The target is a DUF98 domain-containing protein from Streptomycetaceae, with the sequence: MPQVSVDAGVTRMLLCSDGSTTILLEALLDCPLAVLVASQQDVPVEELPERAVSALGLSPGDPVVERKSTLVAPDGAPASMNLVVFAAPPSGWSGSASDTAPLGKRLHEASTRQHREVLSYGVTEWPGDEAGDEPDDEAGRPCAYKESVIACDDGVRLYVLEKFHPDHVRLPADAGLLTATGRDAV

The starting design is a 68-residue minibinder: SKYVKQEALRIAQEKDFSKPDMPRARIKVDGKKYVVYFSIEKNGKALVTVFDSNGELAEQFEAKVKLR

The site on the target combines a strand surface, including L36 to S39, K68 to V72 and M81 to L83, with neighboring loops. One loop runs from A73 to P78, and a long, acidic one spans P127 to E138. The binder initially lays its second and third strands against the area around target L36, while its first helix, the following loop and its first strand meet the acidic loop. All structures and outcomes described here are computed rather than measured. Each mutant is compared with the reference, the best design up to that point.

P20W, in the loop after the binder's helix, gives a large predicted loss. The backbone of P20 forms a hydrogen bond with target K68, whereas the mutant cannot be placed reliably on the target. Trading a compact, rigid proline for a bulky tryptophan may disturb the loop's shape.

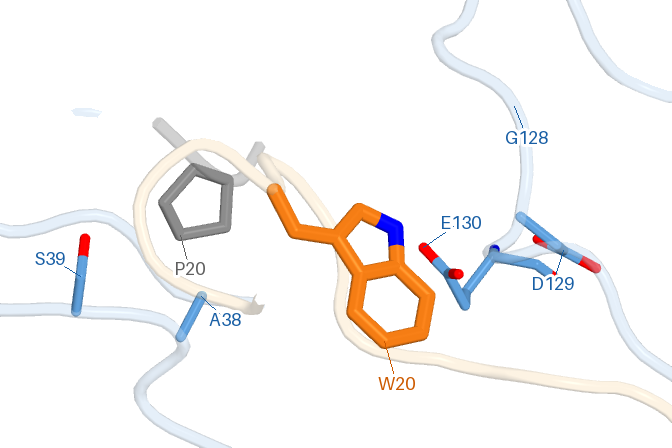
The P20W replacement is shown near target A38, S39 and G128 to E130, with the old side chain gray, the new one orange and target residues blue. In every panel, a dashed line is a polar contact in that particular model; the text counts only contacts that most of the models share.

F38Y, on the second strand, is predicted to stabilize the complex and becomes the reference. Both rings rest against target A131, and the added hydroxyl finds no evident partner on the target. Elsewhere, binder P20 gains contact with target A38, and binder T49 with target L36. The benefit may come from a subtle change in seating, since the local contact does not explain it.

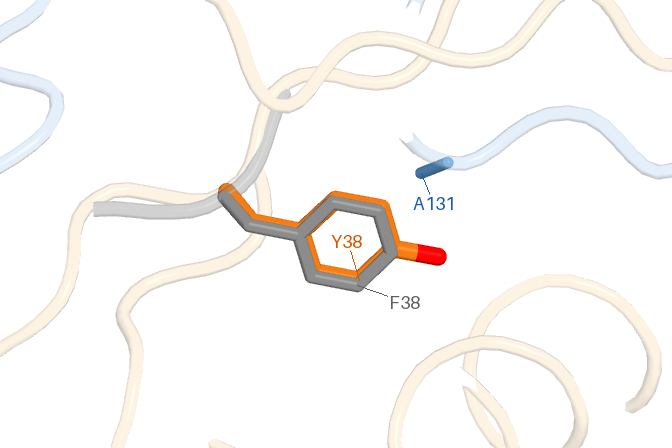
Binder position 38 is drawn before and after F38Y, beside target A131.

M22Y brings a further predicted gain. The loop methionine lies along target W126, G128 and D129, with its backbone bonded to E130. Tyrosine instead reaches target K68, S69, M81, N82 and P127, retains contact with D129, and bonds to that residue through its own backbone. Its side chain also forms a hydrogen bond to the backbone of target N82. A broad ring with a polar tip appears well suited to linking the strand surface with the acidic loop. The design carrying F38Y+M22Y is now the reference.

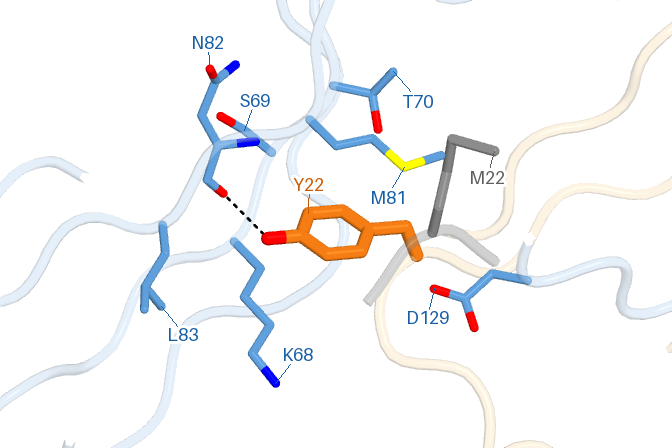
M22Y is shown among target K68 to T70, M81 to L83 and D129.

I11H, in the helix, is predicted to destabilize the complex substantially. Histidine keeps the isoleucine's contact with target G132 and adds a hydrogen bond to D133. However, binder K15 switches its salt bridge from target D133 to E130, and binder F17 loses target A131. The new bond seems to come at the expense of the surrounding arrangement.

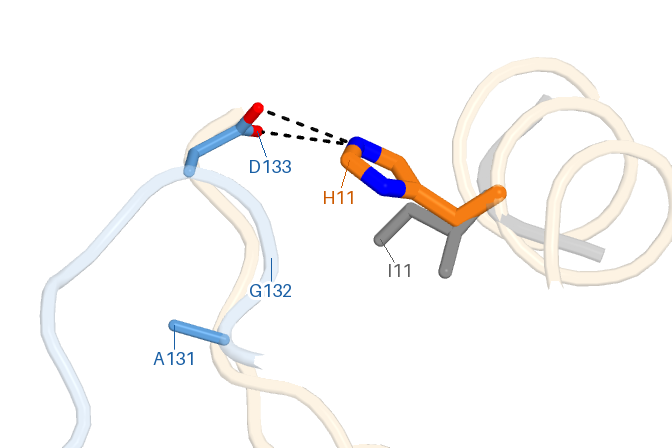
The I11H replacement is viewed alongside target A131, G132 and D133.

With K15D, the predicted loss is large. This loop lysine forms a salt bridge with target D133. Aspartate touches target A131 and bonds to the backbone of G132, but cannot supply that charge pairing. Placing a negative charge beside an already acidic loop probably adds to the cost.

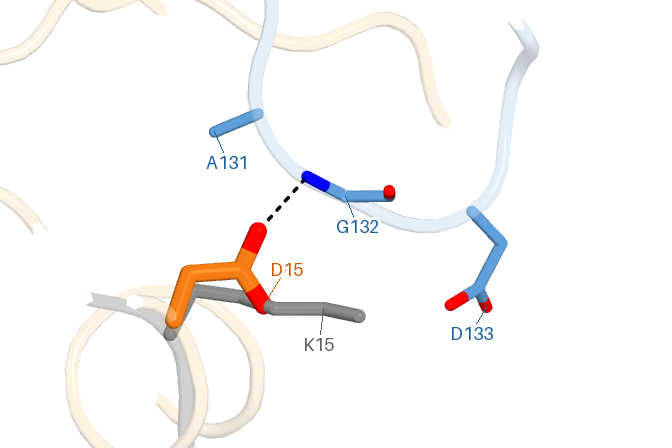
Target A131 to D133 are drawn next to the K15D replacement.

I40F, on the second strand, produces a predicted loss. Both residues make a backbone hydrogen bond with target A38, so the larger ring adds no steady contact. Farther away, target D129 loses its bonds to the backbones of binder D21 and Y22 and forms a salt bridge with binder R24. The contacts leave the cause of the loss uncertain.

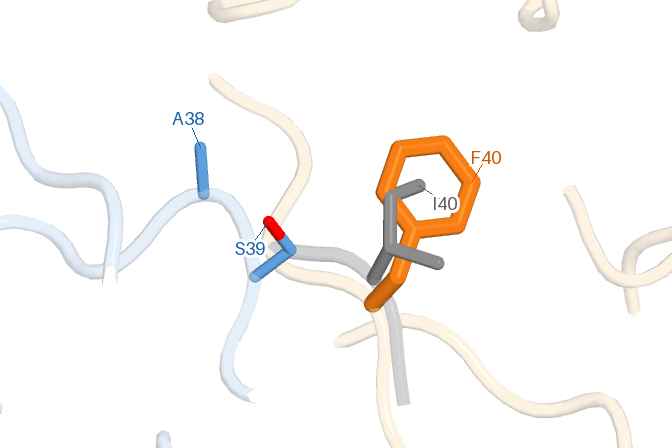
I40F appears with target A38 and S39.

R24F is predicted to weaken the complex greatly. On the first strand, R24 makes backbone hydrogen bonds with target D129 and A131. Phenylalanine keeps the bond to A131 and touches target M81, but the bond to D129 disappears, as does the contact between binder P20 and that residue. A flexible, positive side chain probably suits this acidic stretch better than a nonpolar ring.

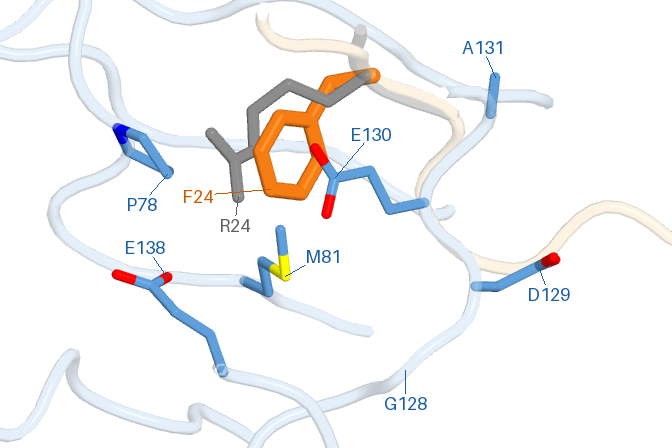
R24F is displayed with target P78, M81, G128 to A131 and E138.

Y22I results in a large predicted loss. Isoleucine contacts target M81, W126 and P127, but gives up the tyrosine's reach to K68, S69 and N82 and its hydrogen bonds to N82 and D129. Nonpolar character alone is apparently insufficient here, where a short, branched side chain cannot span the same surface.

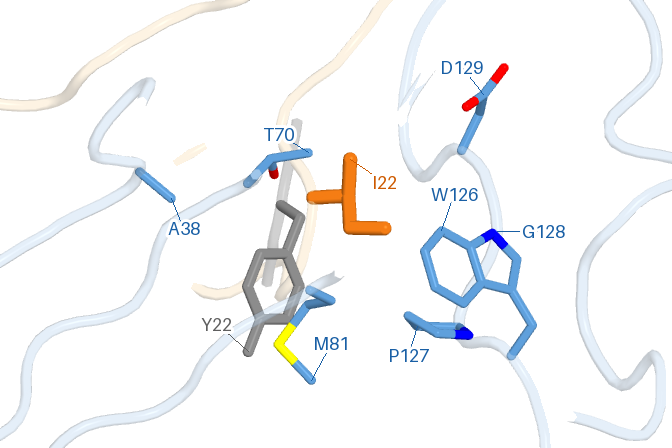
The view of Y22I includes target T70, M81 and W126 to D129.

For Y37W, strong destabilization is predicted. On the second strand, Y37 lies against target L36, T70, V72 and G76 and bonds to the backbone of G76. Tryptophan preserves most of this, exchanging the packing against G76 for P78. Yet the binder shifts, and its P20 and D21 lose interactions with target D129. The larger ring may fit only by displacing the rest of the interface.

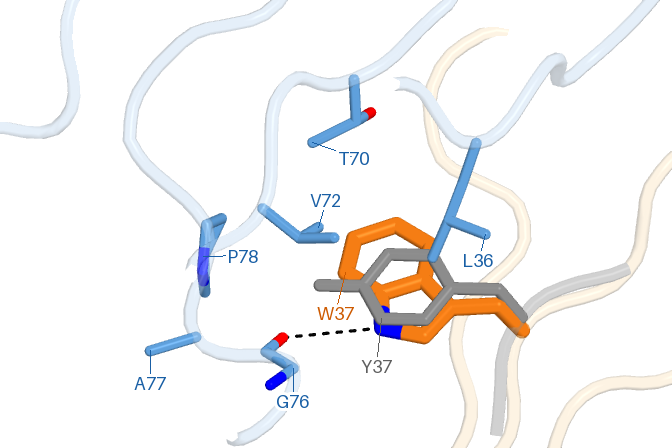
Y37W is shown with target L36, T70, V72 and G76 to P78.

F51Y, on the third strand, incurs a predicted loss. Phenylalanine covers target L36, V72, D75 and G76, while tyrosine retains only L36 and G76. Its hydroxyl gains no hydrogen bond to the target and may keep the ring from settling into this partly nonpolar patch.

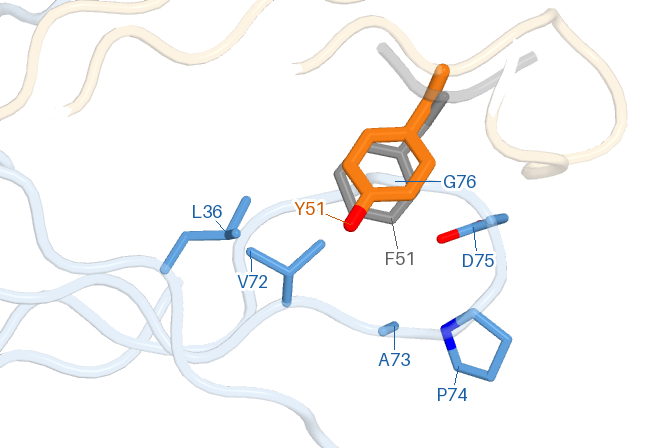
Target L36 and V72 to G76 accompany the F51Y replacement.

F51W is also predicted to destabilize the complex. Tryptophan keeps target L36, V72 and G76 and touches P74 in place of D75, but the nearby binder Y37 no longer packs against target G76. Taken with the tyrosine mutant, this suggests that phenylalanine's size and shape suit the patch better than either extended ring.

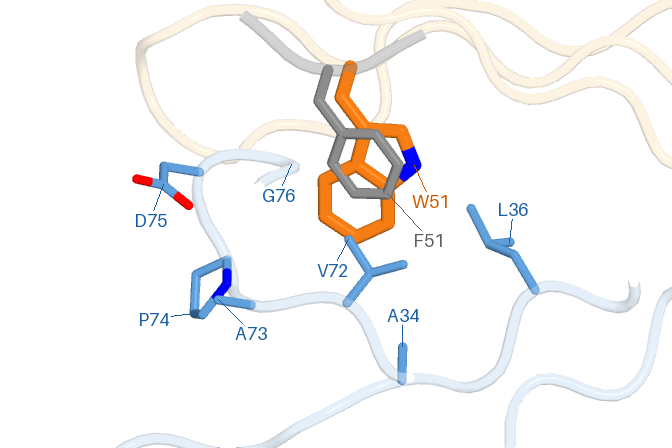
F51W is pictured near target A34, L36 and V72 to G76.

Y22K leads to a large predicted loss. Lysine lies along target G128, D129 and E130 without forming a salt bridge, and the tyrosine's contacts with the strand surface vanish. The binder shifts, and its K15 trades target D133 for E130. Methionine, isoleucine and lysine all lack the tyrosine's bond to target N82, supporting the inference that anchoring to the strands matters more here than matching the loop's charge.

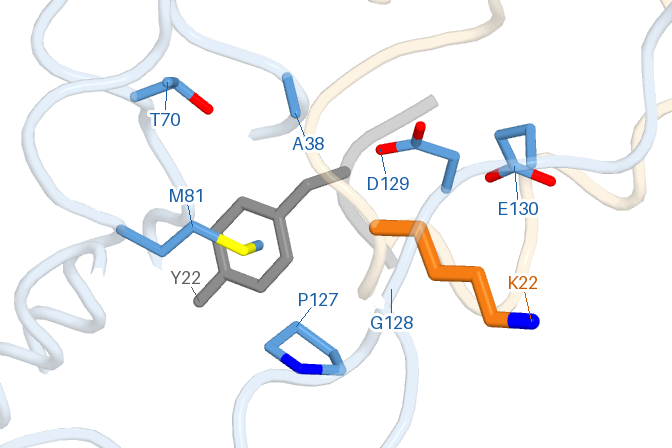
The Y22K replacement is drawn with target T70, M81 and P127 to E130.

E56F, in a binder loop, is predicted to destabilize the complex severely. Glutamate and phenylalanine both merely graze target P74, and the interface contacts do not account for the result. One possibility is that a nonpolar ring is poorly accommodated where it has so little target surface to cover.

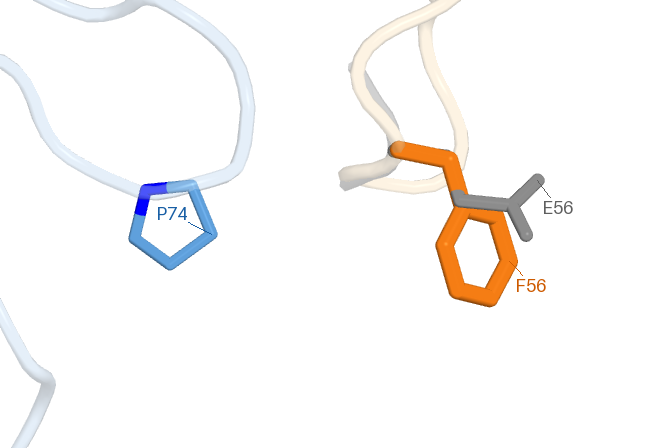
E56F is shown beside target P74.

A large predicted loss follows from A25Q, on the first strand. Alanine only brushes target E130 and G132, and glutamine makes similarly faint contact with A131 and G132. The binder nevertheless moves, and both R10 and K15 lose their salt bridges to target D133. The longer side chain probably interferes with the close approach of the acidic loop.

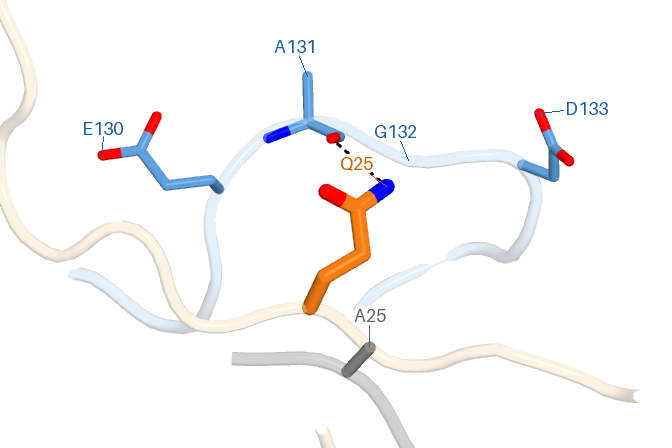
Target E130 to D133 are shown around the A25Q replacement.

S39A likewise gives a large predicted loss. On the binder's second strand, the serine hydroxyl forms a hydrogen bond with the backbone of target V37. Without it, the prediction finds no dependable binding arrangement. This small polar group may help hold the binder's strand in register with the target's.

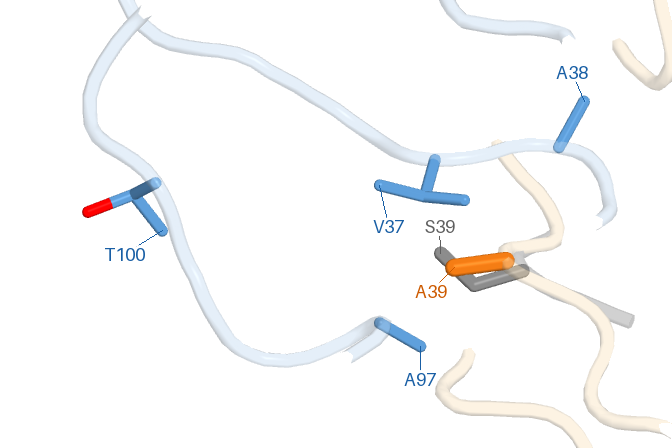
S39A appears with target V37, A38, A97 and T100.

T49W, on the third strand, is predicted to make the complex less stable. Tryptophan keeps the threonine's contact with target L36 and extends to S98 and T100. Meanwhile, target D129 again exchanges its bonds to the backbones of binder D21 and Y22 for a salt bridge with binder R24. The added surface brings no net benefit, although the contacts do not establish why.

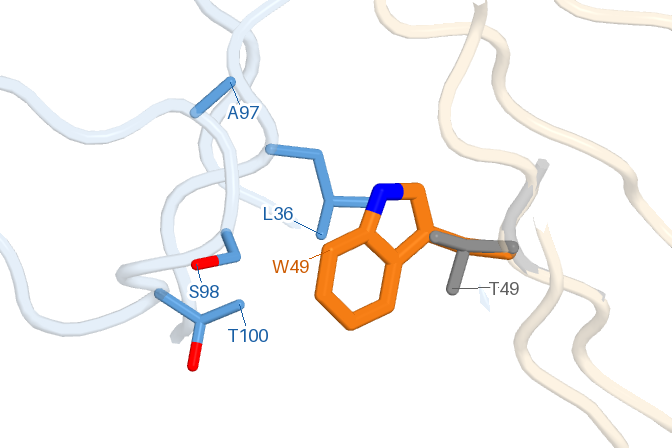
T49W is drawn near target L36, A97, S98 and T100.

E41S leaves the predicted stability essentially unchanged, and the reference is retained. This second-strand glutamate touches target T100, whereas serine has no persistent partner, suggesting that the contact is dispensable. The same exchange of bonds around target D129 occurs here too, so that rearrangement alone is unlikely to explain the losses with I40F, F51Y and T49W.

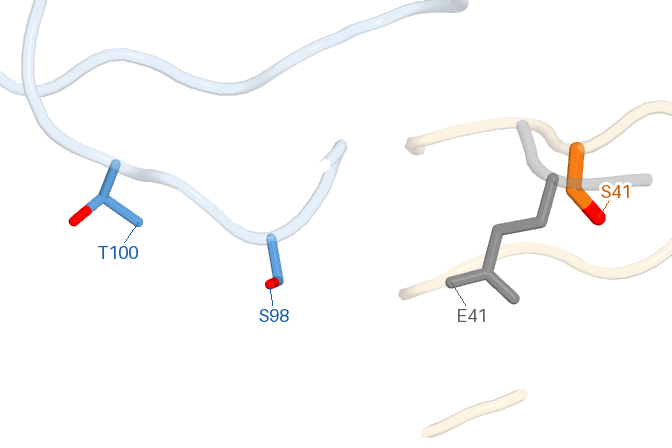
The E41S replacement is displayed with target S98 and T100.

A25V carries a large predicted loss. Valine makes firmer contact than alanine with the acidic loop, at target A131 and G132. However, binder I11 loses target G132, binder P20 loses target D129, and the salt bridge between binder K15 and target D133 breaks. As with glutamine, extra volume here seems to dislodge the loop from its other partners.

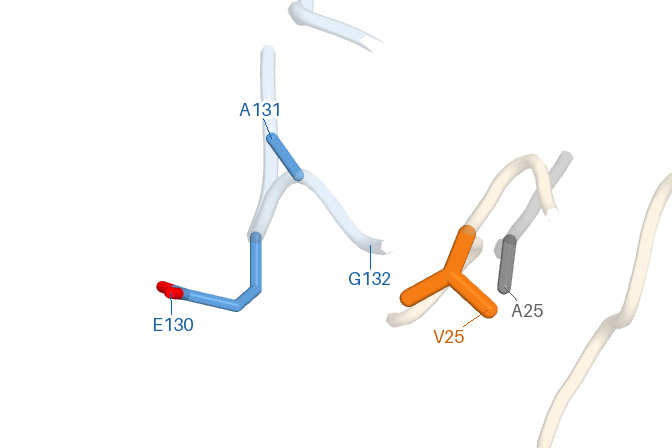
A25V is shown next to target E130, A131 and G132.

The best design overall carries F38Y+M22Y, with a large predicted gain over the start and a confidently modelled interface. Its sequence is: SKYVKQEALRIAQEKDFSKPDYPRARIKVDGKKYVVYYSIEKNGKALVTVFDSNGELAEQFEAKVKLR

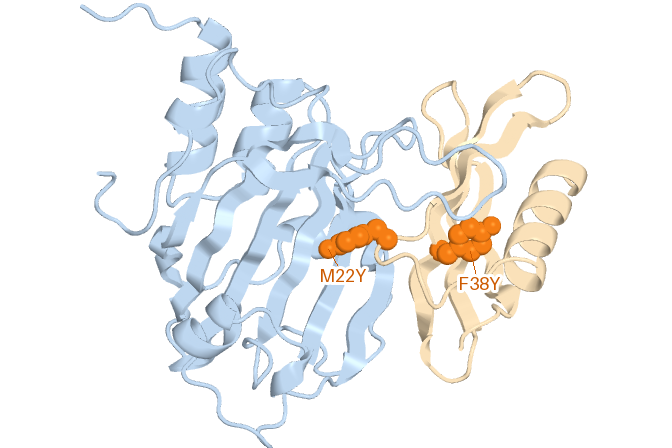
The whole final complex is shown with the target pale blue, the binder pale orange and the side chains that differ from the start as orange spheres.

The predictions favor a binder that grips the target's strand surface while holding its acidic loop. Tyrosine at binder position 22 links the two, with a ring for packing and a hydroxyl that can reach the backbone of target N82. Binder Y37 and F51 cover the patch around target L36, V72 and G76, and are preferred to the larger rings tested. Binder S39 supplies a small hydrogen-bonding side chain for the backbone of target V37, beside the backbone pairing of binder I40 with target A38. Tyrosine is also favored over phenylalanine at binder position 38, for less evident reasons.

Along the acidic loop, the favored design has positive side chains and close backbone contact. Binder R10 and K15 pair with target D133, binder R26 pairs with target E130 and D137, and binder R24 bonds through its backbone to target D129 and A131. The fit appears to benefit from proline at binder position 20, nonpolar isoleucine at 11 and a small alanine at 25, while position 41 tolerates a shorter polar residue. The predictions argue against removing the positive charge at 15 or 24, enlarging residue 25, or adding aromatic bulk at 20, 40, 49 or 56. A new local contact is of little value when it unsettles those already holding the complex together.